**Target:** RNA polymerase sigma-70 region 2 domain-containing protein, from Bacteria.

Target sequence: MDHLEDAAIISLYWHRDAQAIPATAEKYGSYCTAVARNILRDQRDTEECVNDTYLRAWNAMPPHRPAVLSAFLGKITRNLALNRRRKDAAEKRGGGEADAVFEELAQVVSHQDTPESDLDRRELLGAINEFLAALPDTKRRIFVCRYWYFDSVPDIARRFALSENHVYVTLHRLRTQLRRRLSERGFML

Starting binder: MKKKEKKEKLFEFILDIFKLIFKYLKKSDFFKEDFGDLTEEEIEEDFEFNSKIMLKAMEKYLK

Structure prediction before any mutation:
């Protein structure tokens, strides 16, 4: 079966031609399915993920014009499948890891009084923003995985090919640095 | 102020921290390399999902 060339498929997306989706499914459906199935175990979830891949591609092009269409589609499919798996794992954990994350964050910000305790909420959020902007990429990624996505230390370690102790120490140092930044800014005002 | 009201304001402040973290994520290349290119809709869905998890943990903490 002859498939459209990738440039022709991308052009269909850019011209808002609804044939873009069937053309993508015909050429790359088996590939996207394989990507999703390697991450998700349920066939129904896999099928939903692949369908969502096409919708995401439709909404991303324009303005995206991928140099390698298969890589672009694979990234979308992988991200959707990982997000679904992450959400499912978070639900199964019953909030245990989220509880630990909250205790860690509450320790960082518990030295800061509520807005009625004289601290300027905006200035504290500004200090946190400056802290995040100054982090090296790897440390910022670890911080986000922990405090936004509630990933466990073992999962973060596997993701970044680091030891669990390395991740634990990194997170502890980041919390300490953040606390110091918040204290300095609060007292300077 | 009541203990419950003070805890709720701490809770809202922690949520503002998460909004800031998420806002920074949207602006960095980090997000694209680790999580792919997300649409505004996907970003909002991700924010709502993670916020709900945080709210459940905070309710537990506030007790």
């Amino acid at each position: 079966m002859d498939h459209l060339e990738d440039a022709a498929i991308i052009s269909l997306y850019w011209h808002r031609d609804a044939q873009a989706i069937p053309a993508t499914a015909e050429k790359y459906g088996s590939y996207c399915t394989a990507v999703a199935r390697n991450i998700l175990r349920d066939q129904r979830d896999t099928e939903e993920c692949v369908n969502d891949t096409y919708l995401r591609a439709w909404n991303a092009m324009p303005p995206h014009r991928p140099a390698v269409l298969s890589a672009f589609l694979g990234k979308i499919t992988r991200n959707l499948a990982l997000n679904r798996r992450r959400k499912d794992a978070a639900e199964k954990r019953g909030g245990g890891e989220a509880d630990a994350v909250f205790e860690e964050l509450a320790q960082v910000v518990s030295h800061q009084d509520t807005p009625e305790s004289d601290l300027d909420r905006r200035e504290l959020l500004g200090a946190i923003n400056e802290f995040l902007a100054a982090l090296p990429d790897t440390k910022r990624r670890i911080f986000v995985c922990r405090y936004w996505y509630f990933d466990s230390v073992p999962d973060i370690a596997r993701r970044f090919a680091l030891s669990e102790n390395h991740v634990y120490v990194t997170l502890h140092r980041l919390r300490t640095q953040l606390r110091r930044r918040l204290s300095e800014r609060g007292f300077m005002l | 102020m009541k203990k419950k009201e003070k805890k709720e304001k701490l809770f809202e402040f922690i949520l503002d921290i998460f909004k800031l973290i998420f806002k920074y994520l949207k602006k960095s290349d980090f997000f694209k390399e680790d999580f792919g290119d997300l649409t505004e809709e996907e970003i909002e869905e991700d924010f709502e999902f993670n916020s709900k998890i945080m709210l459940k943990a905070m309710e537990k903490y506030l007790k």

Every structure and every outcome below was computed, not measured, so experiments could show different effects on binding.

## Round 1: T39I

The first round changed a single residue of the starting binder, T39I, and the modelled interface deteriorated. T39 sat in the loop before helix 3 and made only slight contact with the target's R56. The variant had no reliable modelled placement, so nothing could be read about where the isoleucine went. So small a contact did not explain the loss. The starting binder remained the parent.

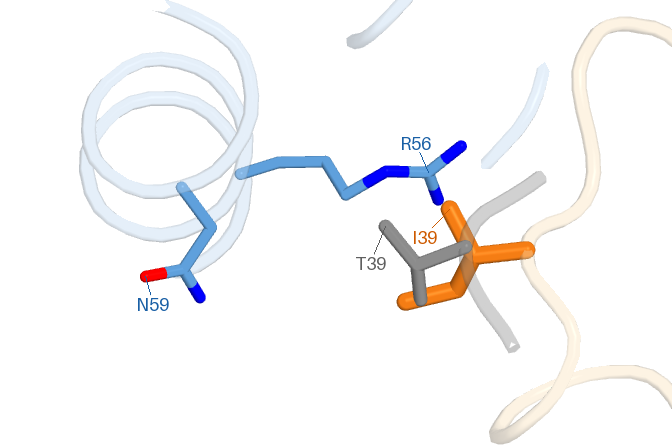
Close-up of T39I beside target residues R56 and N59, with the old side chain gray, the new one orange and the target blue. Each close-up shows one of several predicted models, with close polar atoms joined by dashes; the discussion ignores those that don't recur across predictions.

## Round 2: I17T, L20E, Y24H and F49W

Three mutations in helix 1, I17T, L20E and Y24H, were joined by F49W in helix 3, and the set was disfavored by the calculation. In the parent, I17 lay against the target's I128, L20 touched L125, I128 and N129, and Y24 covered L132, A133 and R140. F49 rested on K87 and A90. The model could not place the variant with confidence. The likeliest reason is that threonine and glutamate brought polarity and charge to a largely greasy stretch of the target, though the round could not separate the four mutations. The parent was unchanged.

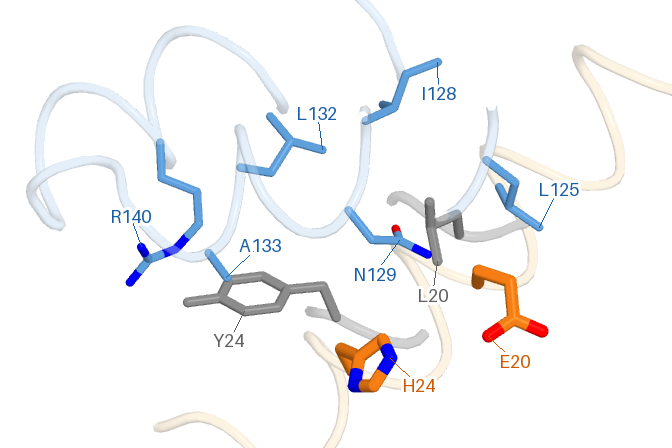
Close-up of Y24H and L20E near target residues L125, I128, N129, L132, A133 and R140.

## Round 3: K6L, Y24R, D34P and E42R

This round combined K6L and Y24R in helix 1 with D34P in helix 2 and E42R in helix 3. It underperformed the parent in silico by a wide margin. K6 had only grazed the target's T114, but the other three had clearer roles: Y24 packed against L132, A133 and R140, D34 formed a salt bridge with R141, and E42 formed one with R56. No dependable pose emerged for the variant. Charge offers a plausible reason, since Y24R and E42R each set a new positive charge near a target arginine. The individual shares of the loss remained unknown, and the starting binder was kept.

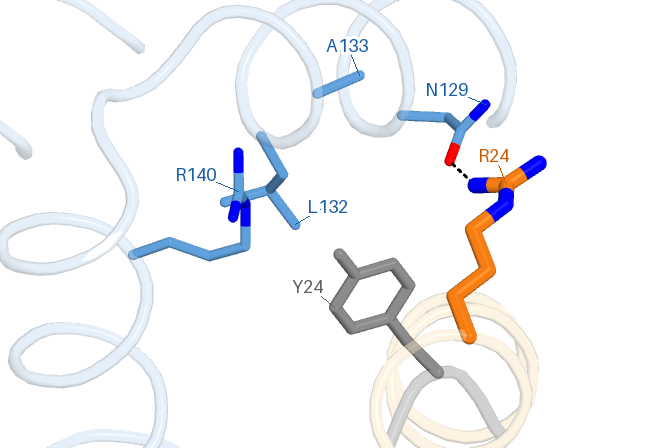
Close-up of Y24R near target residues N129, L132, A133 and R140.

## Round 4: F18H

F18H, a lone mutation in the middle of helix 1, made the modelled interface deteriorate. The parent's phenylalanine nestled among the target's L105, Y147, W148 and F150, a mostly aromatic and hydrophobic group. The histidine variant lacked a trustworthy pose, so its own contacts stayed unknown. Histidine is smaller and more polar than phenylalanine, which probably suited this group less well. The parent kept F18.

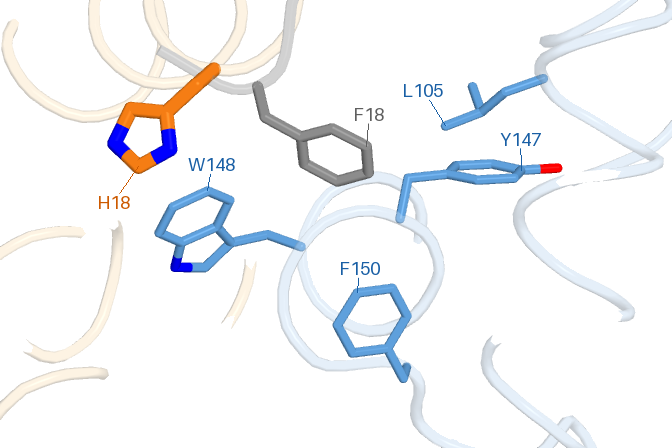
Close-up of F18H, laid onto the earlier design's pose, with target residues L105, Y147, W148 and F150.

## Round 5: F30Q, N50S and K52S

F30Q in helix 2, tried together with N50S and K52S in helix 3, was disfavored by the calculation. F30 had packed on the target's R141 and V144, and N50 on W148, while K52 had no lasting contact to lose. The variant's placement was again too uncertain to interpret. The contacts at risk belonged to F30 and N50, but nothing in the round showed which mutation mattered. The starting binder stayed the parent.

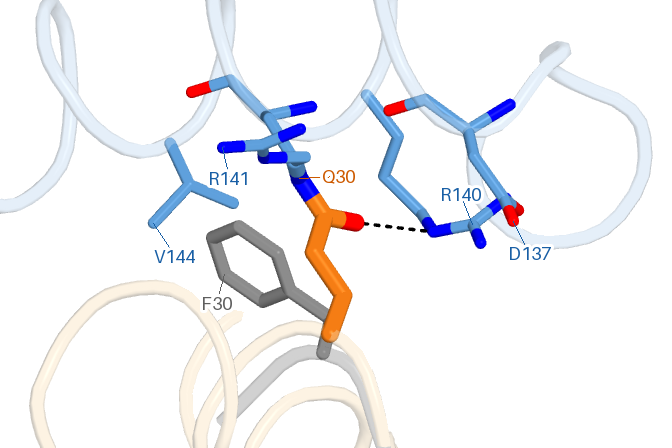
Close-up of F30Q near target residues D137, R140, R141 and V144.

## Round 6: F30W, T39W, M54L and A57Y

F30W in helix 2, T39W in the loop, and M54L and A57Y in helix 3 were introduced together, and the result fell far below the parent in silico. Before the change, F30 lay on the target's R141 and V144, M54 on F102 and F150, and A57 on A98, with T39 only brushing R56. The new arrangement could not be modelled with confidence. Three of the four mutations added considerable bulk, which may have been hard to accommodate, but the round did not isolate any of them. None was carried forward.

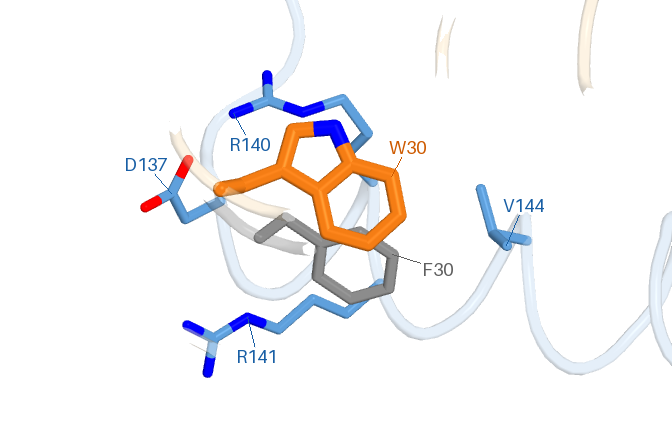
Close-up of F30W, laid onto the earlier design's pose, with target residues D137, R140, R141 and V144.

## Round 7: Y24W

Y24W, made alone near the end of helix 1, outperformed the parent in silico. Tyrosine had packed on the target's L132, A133 and R140. Tryptophan kept all three contacts, also packed on N129 and formed a hydrogen bond with it. Its larger aromatic side chain, still able to hydrogen-bond, probably accounts for the gain. Elsewhere, E12 gained a salt bridge with the target's R121, while F18 lost its contact with Y147. The binder carrying W24 became the parent.

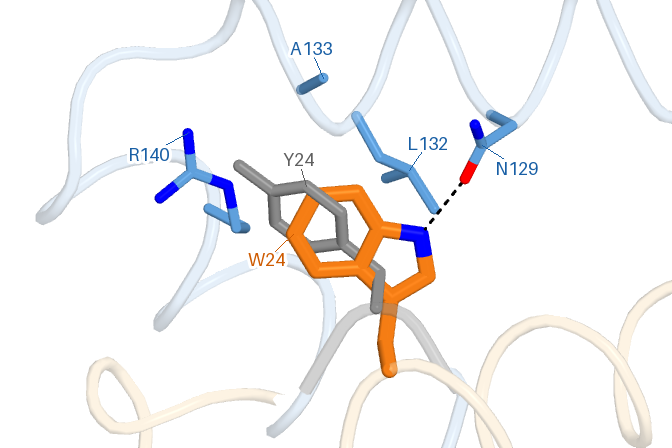
Close-up of Y24W near target residues N129, L132, A133 and R140.

## Round 8: F13Y, K32W and K60N

F13Y in helix 1, K32W in helix 2 and K60N in helix 3 were tested on the W24 binder, and the modelled interface deteriorated. F13 had reached the target's V109, P115, R121, L124 and L125, whereas Y13 kept only V109 and L124. Position 32 had no steady contact before or after. At position 60, a salt bridge with D99 became a hydrogen bond. The added hydroxyl of tyrosine may have fitted poorly among mainly hydrophobic neighbors, although the weaker pairing at D99 could also have contributed. The W24 binder remained the parent.

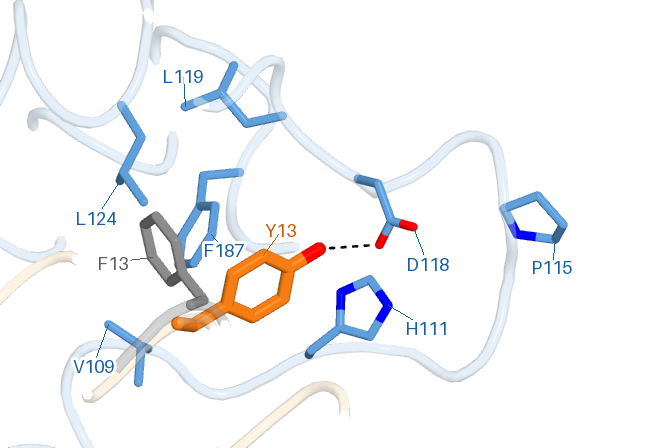
Close-up of F13Y near target residues V109, H111, P115, D118, L119, L124 and F187.

## Round 9: F13I, L25F and D37N

With F13I and L25F in helix 1 and D37N in the loop after helix 2, the combination was favored by the calculation. I13 touched the target's V109, R121 and L124 only lightly, a retreat from the broad packing of F13. F25 moved the other way, adding V144 and Y149 to the W148 contact that L25 had made. At position 37, a hydrogen bond from the binder's backbone to N79 gave way to slight contact with R56. The wider aromatic packing of F25 is a reasonable explanation, but the three mutations were never separated. All three were carried forward.

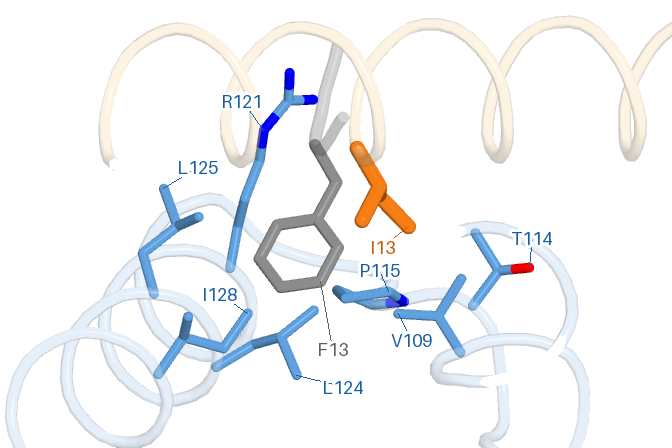
Close-up of F13I near target residues V109, T114, P115, R121, L124, L125 and I128.

## Round 10: F18I, F31I, E42A and F47I

F18I in helix 1, F31I in helix 2, and E42A and F47I in helix 3 together underperformed the new parent in silico. I18 still packed on the target's W148 and gained L105, but lost F150. I47 also stayed on W148, while I31 merely brushed Y149, where F31 had packed. E42A removed a salt bridge with R56. Replacing three aromatic side chains probably weakened the packing around the target's own aromatics, with the lost charge pair as a second candidate. The parent was retained.

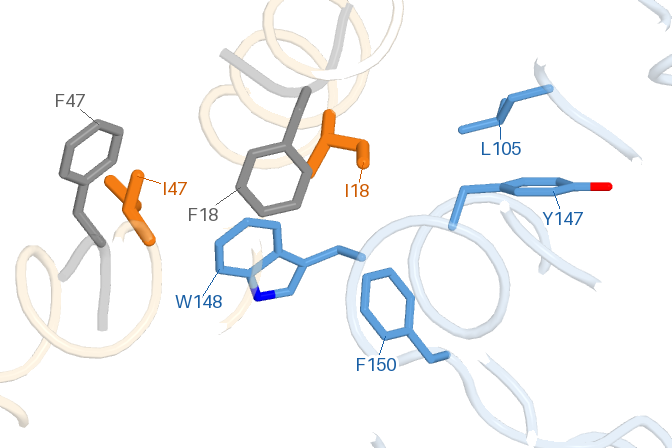
Close-up of F18I and F47I near target residues L105, Y147, W148 and F150.

## Round 11: E12S, F30Q, E44Q and D46V

E12S in helix 1, F30Q in helix 2, and E44Q and D46V in helix 3 gave a better modelled interface. S12 lost the salt bridge with the target's R121 but held it through hydrogen bonds from both its backbone and its side chain. Q30 formed a hydrogen bond to the backbone of R141 and packed on R141 and V144. E44 had no steady contact, and neither did its replacement. V46 gave up a salt bridge with K87 and a hydrogen bond to Y149. The contacts thus showed both gains and losses, and did not explain the improvement. The four mutations entered the parent together.

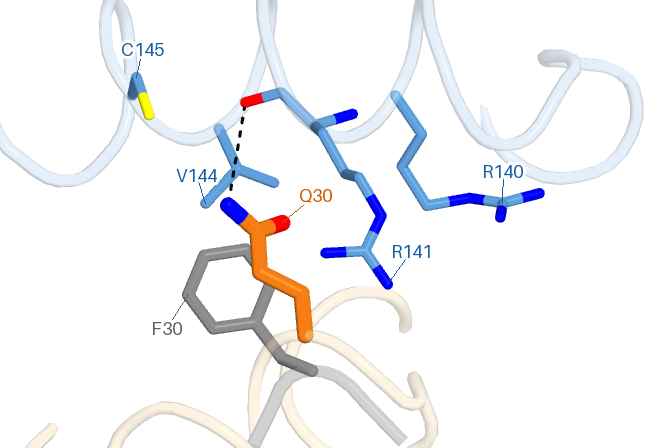
Close-up of F30Q, with the old binder laid onto the new pose, near target residues R140, R141, V144 and C145.

## Round 12: S12D, I14D, K60F and Y61D

Two mutations in helix 1, S12D and I14D, and two near the end of helix 3, K60F and Y61D, were strongly disfavored by the calculation. In the parent, S12 hydrogen-bonded to the target's R121, I14 packed on F102, L105 and A106, K60 paired with D99 and bonded to the backbone of G94, and Y61 rested on F102. The variant had no believable placement. Putting a charged aspartate at position 14, against hydrophobic residues, was probably costly, but the other changes also threatened existing contacts. The parent stood.

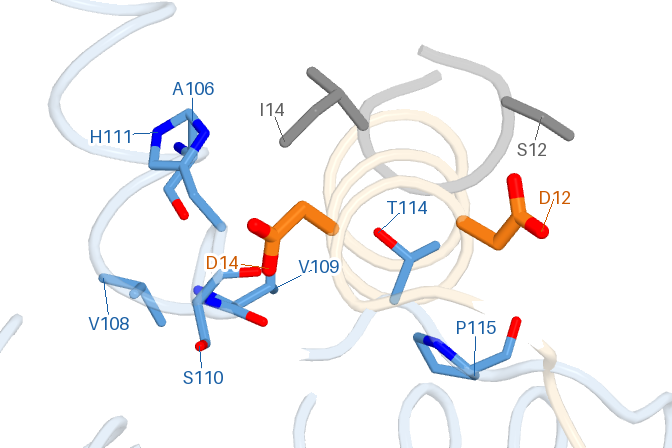
Close-up of I14D and S12D, laid onto the earlier design's pose, near target residues A106, V108, V109, S110, H111, T114 and P115.

## Round 13: F18Y, E33Q, F49Q and Y61R

F18Y in helix 1, E33Q in helix 2, and F49Q and Y61R in helix 3 made the modelled interface deteriorate. Some contacts looked richer: Y18 kept W148 and F150 and added a hydrogen bond to the backbone of W148, and R61 formed salt bridges with the target's D99 and E103. Against that, Q33 lost the salt bridge with R141, and Q49 barely met K87. Losing the charge pair at R141 may have outweighed the new bonds, though the bundle left this open. The parent did not change.

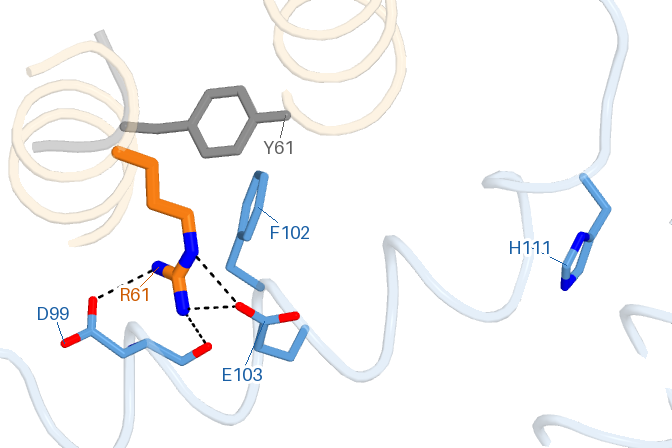
Close-up of Y61R near target residues D99, F102, E103 and H111.

## Round 14: K9M, F11A, F47Y and F49E

K9M and F11A in helix 1, combined with F47Y and F49E in helix 3, outperformed the parent in silico. M9 still packed on the target's T114, A11 on F102 and Y47 on W148, each as its predecessor had. E49 lost the contact with K87 and found no steady replacement. Small gains appeared elsewhere, including L10 on S110 and A57 on F102. These shifts were too modest to explain the result or to single out a mutation. All four were carried forward.

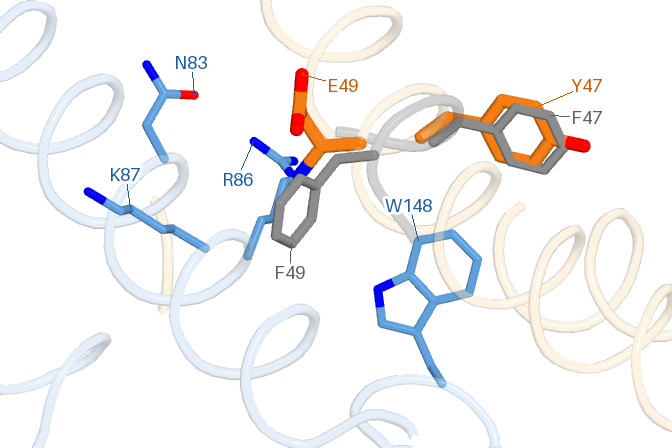
Close-up of F49E and F47Y near target residues N83, R86, K87 and W148.

## Round 15: F22Y, L38A, I53L and A57L

F22Y in helix 1, L38A in the loop, and I53L and A57L in helix 3 left the modelled interface about level with the parent. Y22 stayed on the target's W148, and A38 only grazed R78. L53 kept F150 and reached K92, R93 and A98, while L57 added D99 and F150 to its contacts with A98 and F102. Meanwhile, L20 lost L125 and N129, and Y47 lost W148. The larger hydrophobic contacts in helix 3 were perhaps offset by those losses. The mutations were not adopted.

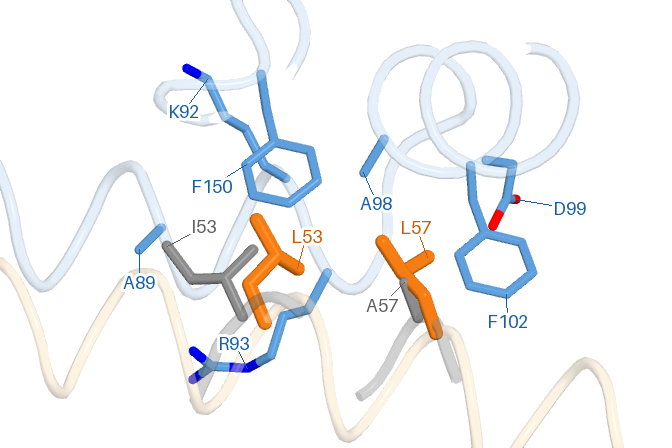
Close-up of I53L and A57L near target residues A89, K92, R93, A98, D99, F102 and F150.

## The final binder and what the target favored

The best design was therefore the one from round 14, predicted to be far better than the starting binder.

Final binder: MKKKEKKEMLASIILDIFKLIFKWFKKSDQFKEDFGNLTEEEIQEVYEENSKIMLKAMEKYLK

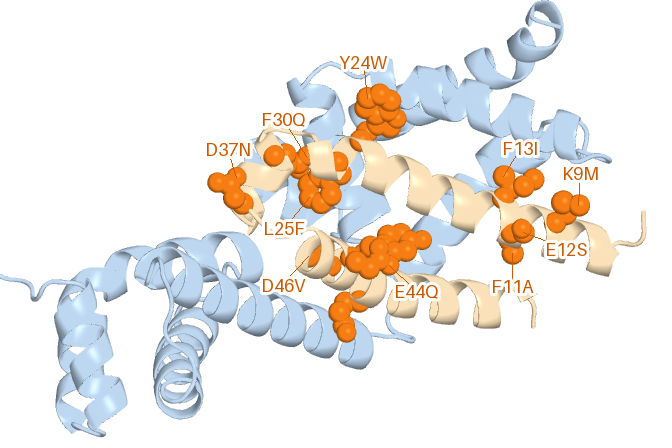
The whole final complex, with the target pale blue, the binder pale orange and the side chains that differ from the start shown as orange spheres.

The predictions favored a binder whose first helix presents a mostly hydrophobic face. I14, I17, L20 and I21 packed along the target's helices, and the bundles that put charge at position 14 or 20 did worse. Position 24 gave the clearest lesson: tryptophan, tested alone, improved on tyrosine beside N129, L132 and A133, while histidine and arginine appeared only in losing sets. At position 18, phenylalanine was the best choice tried. Histidine alone was worse, and isoleucine and tyrosine also lost, though in company. F25, and an aromatic residue at position 47, suited the surface around W148, but neither was isolated.

Charge was favored where it had a partner. D16 faced the target's R121, E33 faced R141 and K60 faced D99, and the bundles that altered E33 or K60 all fared worse. New positive charge near R56 or R140 is best avoided, on the evidence of one combined round.

Other positions call for caution. Glutamine at position 30 appeared in both a losing and a winning set, and position 13 lost with tyrosine but won with isoleucine, each time alongside other changes. Leucine at positions 53 and 57 seemed tolerable, without a predicted benefit. Finally, added contacts were no guarantee: R61 gained two salt bridges in a round that still lost.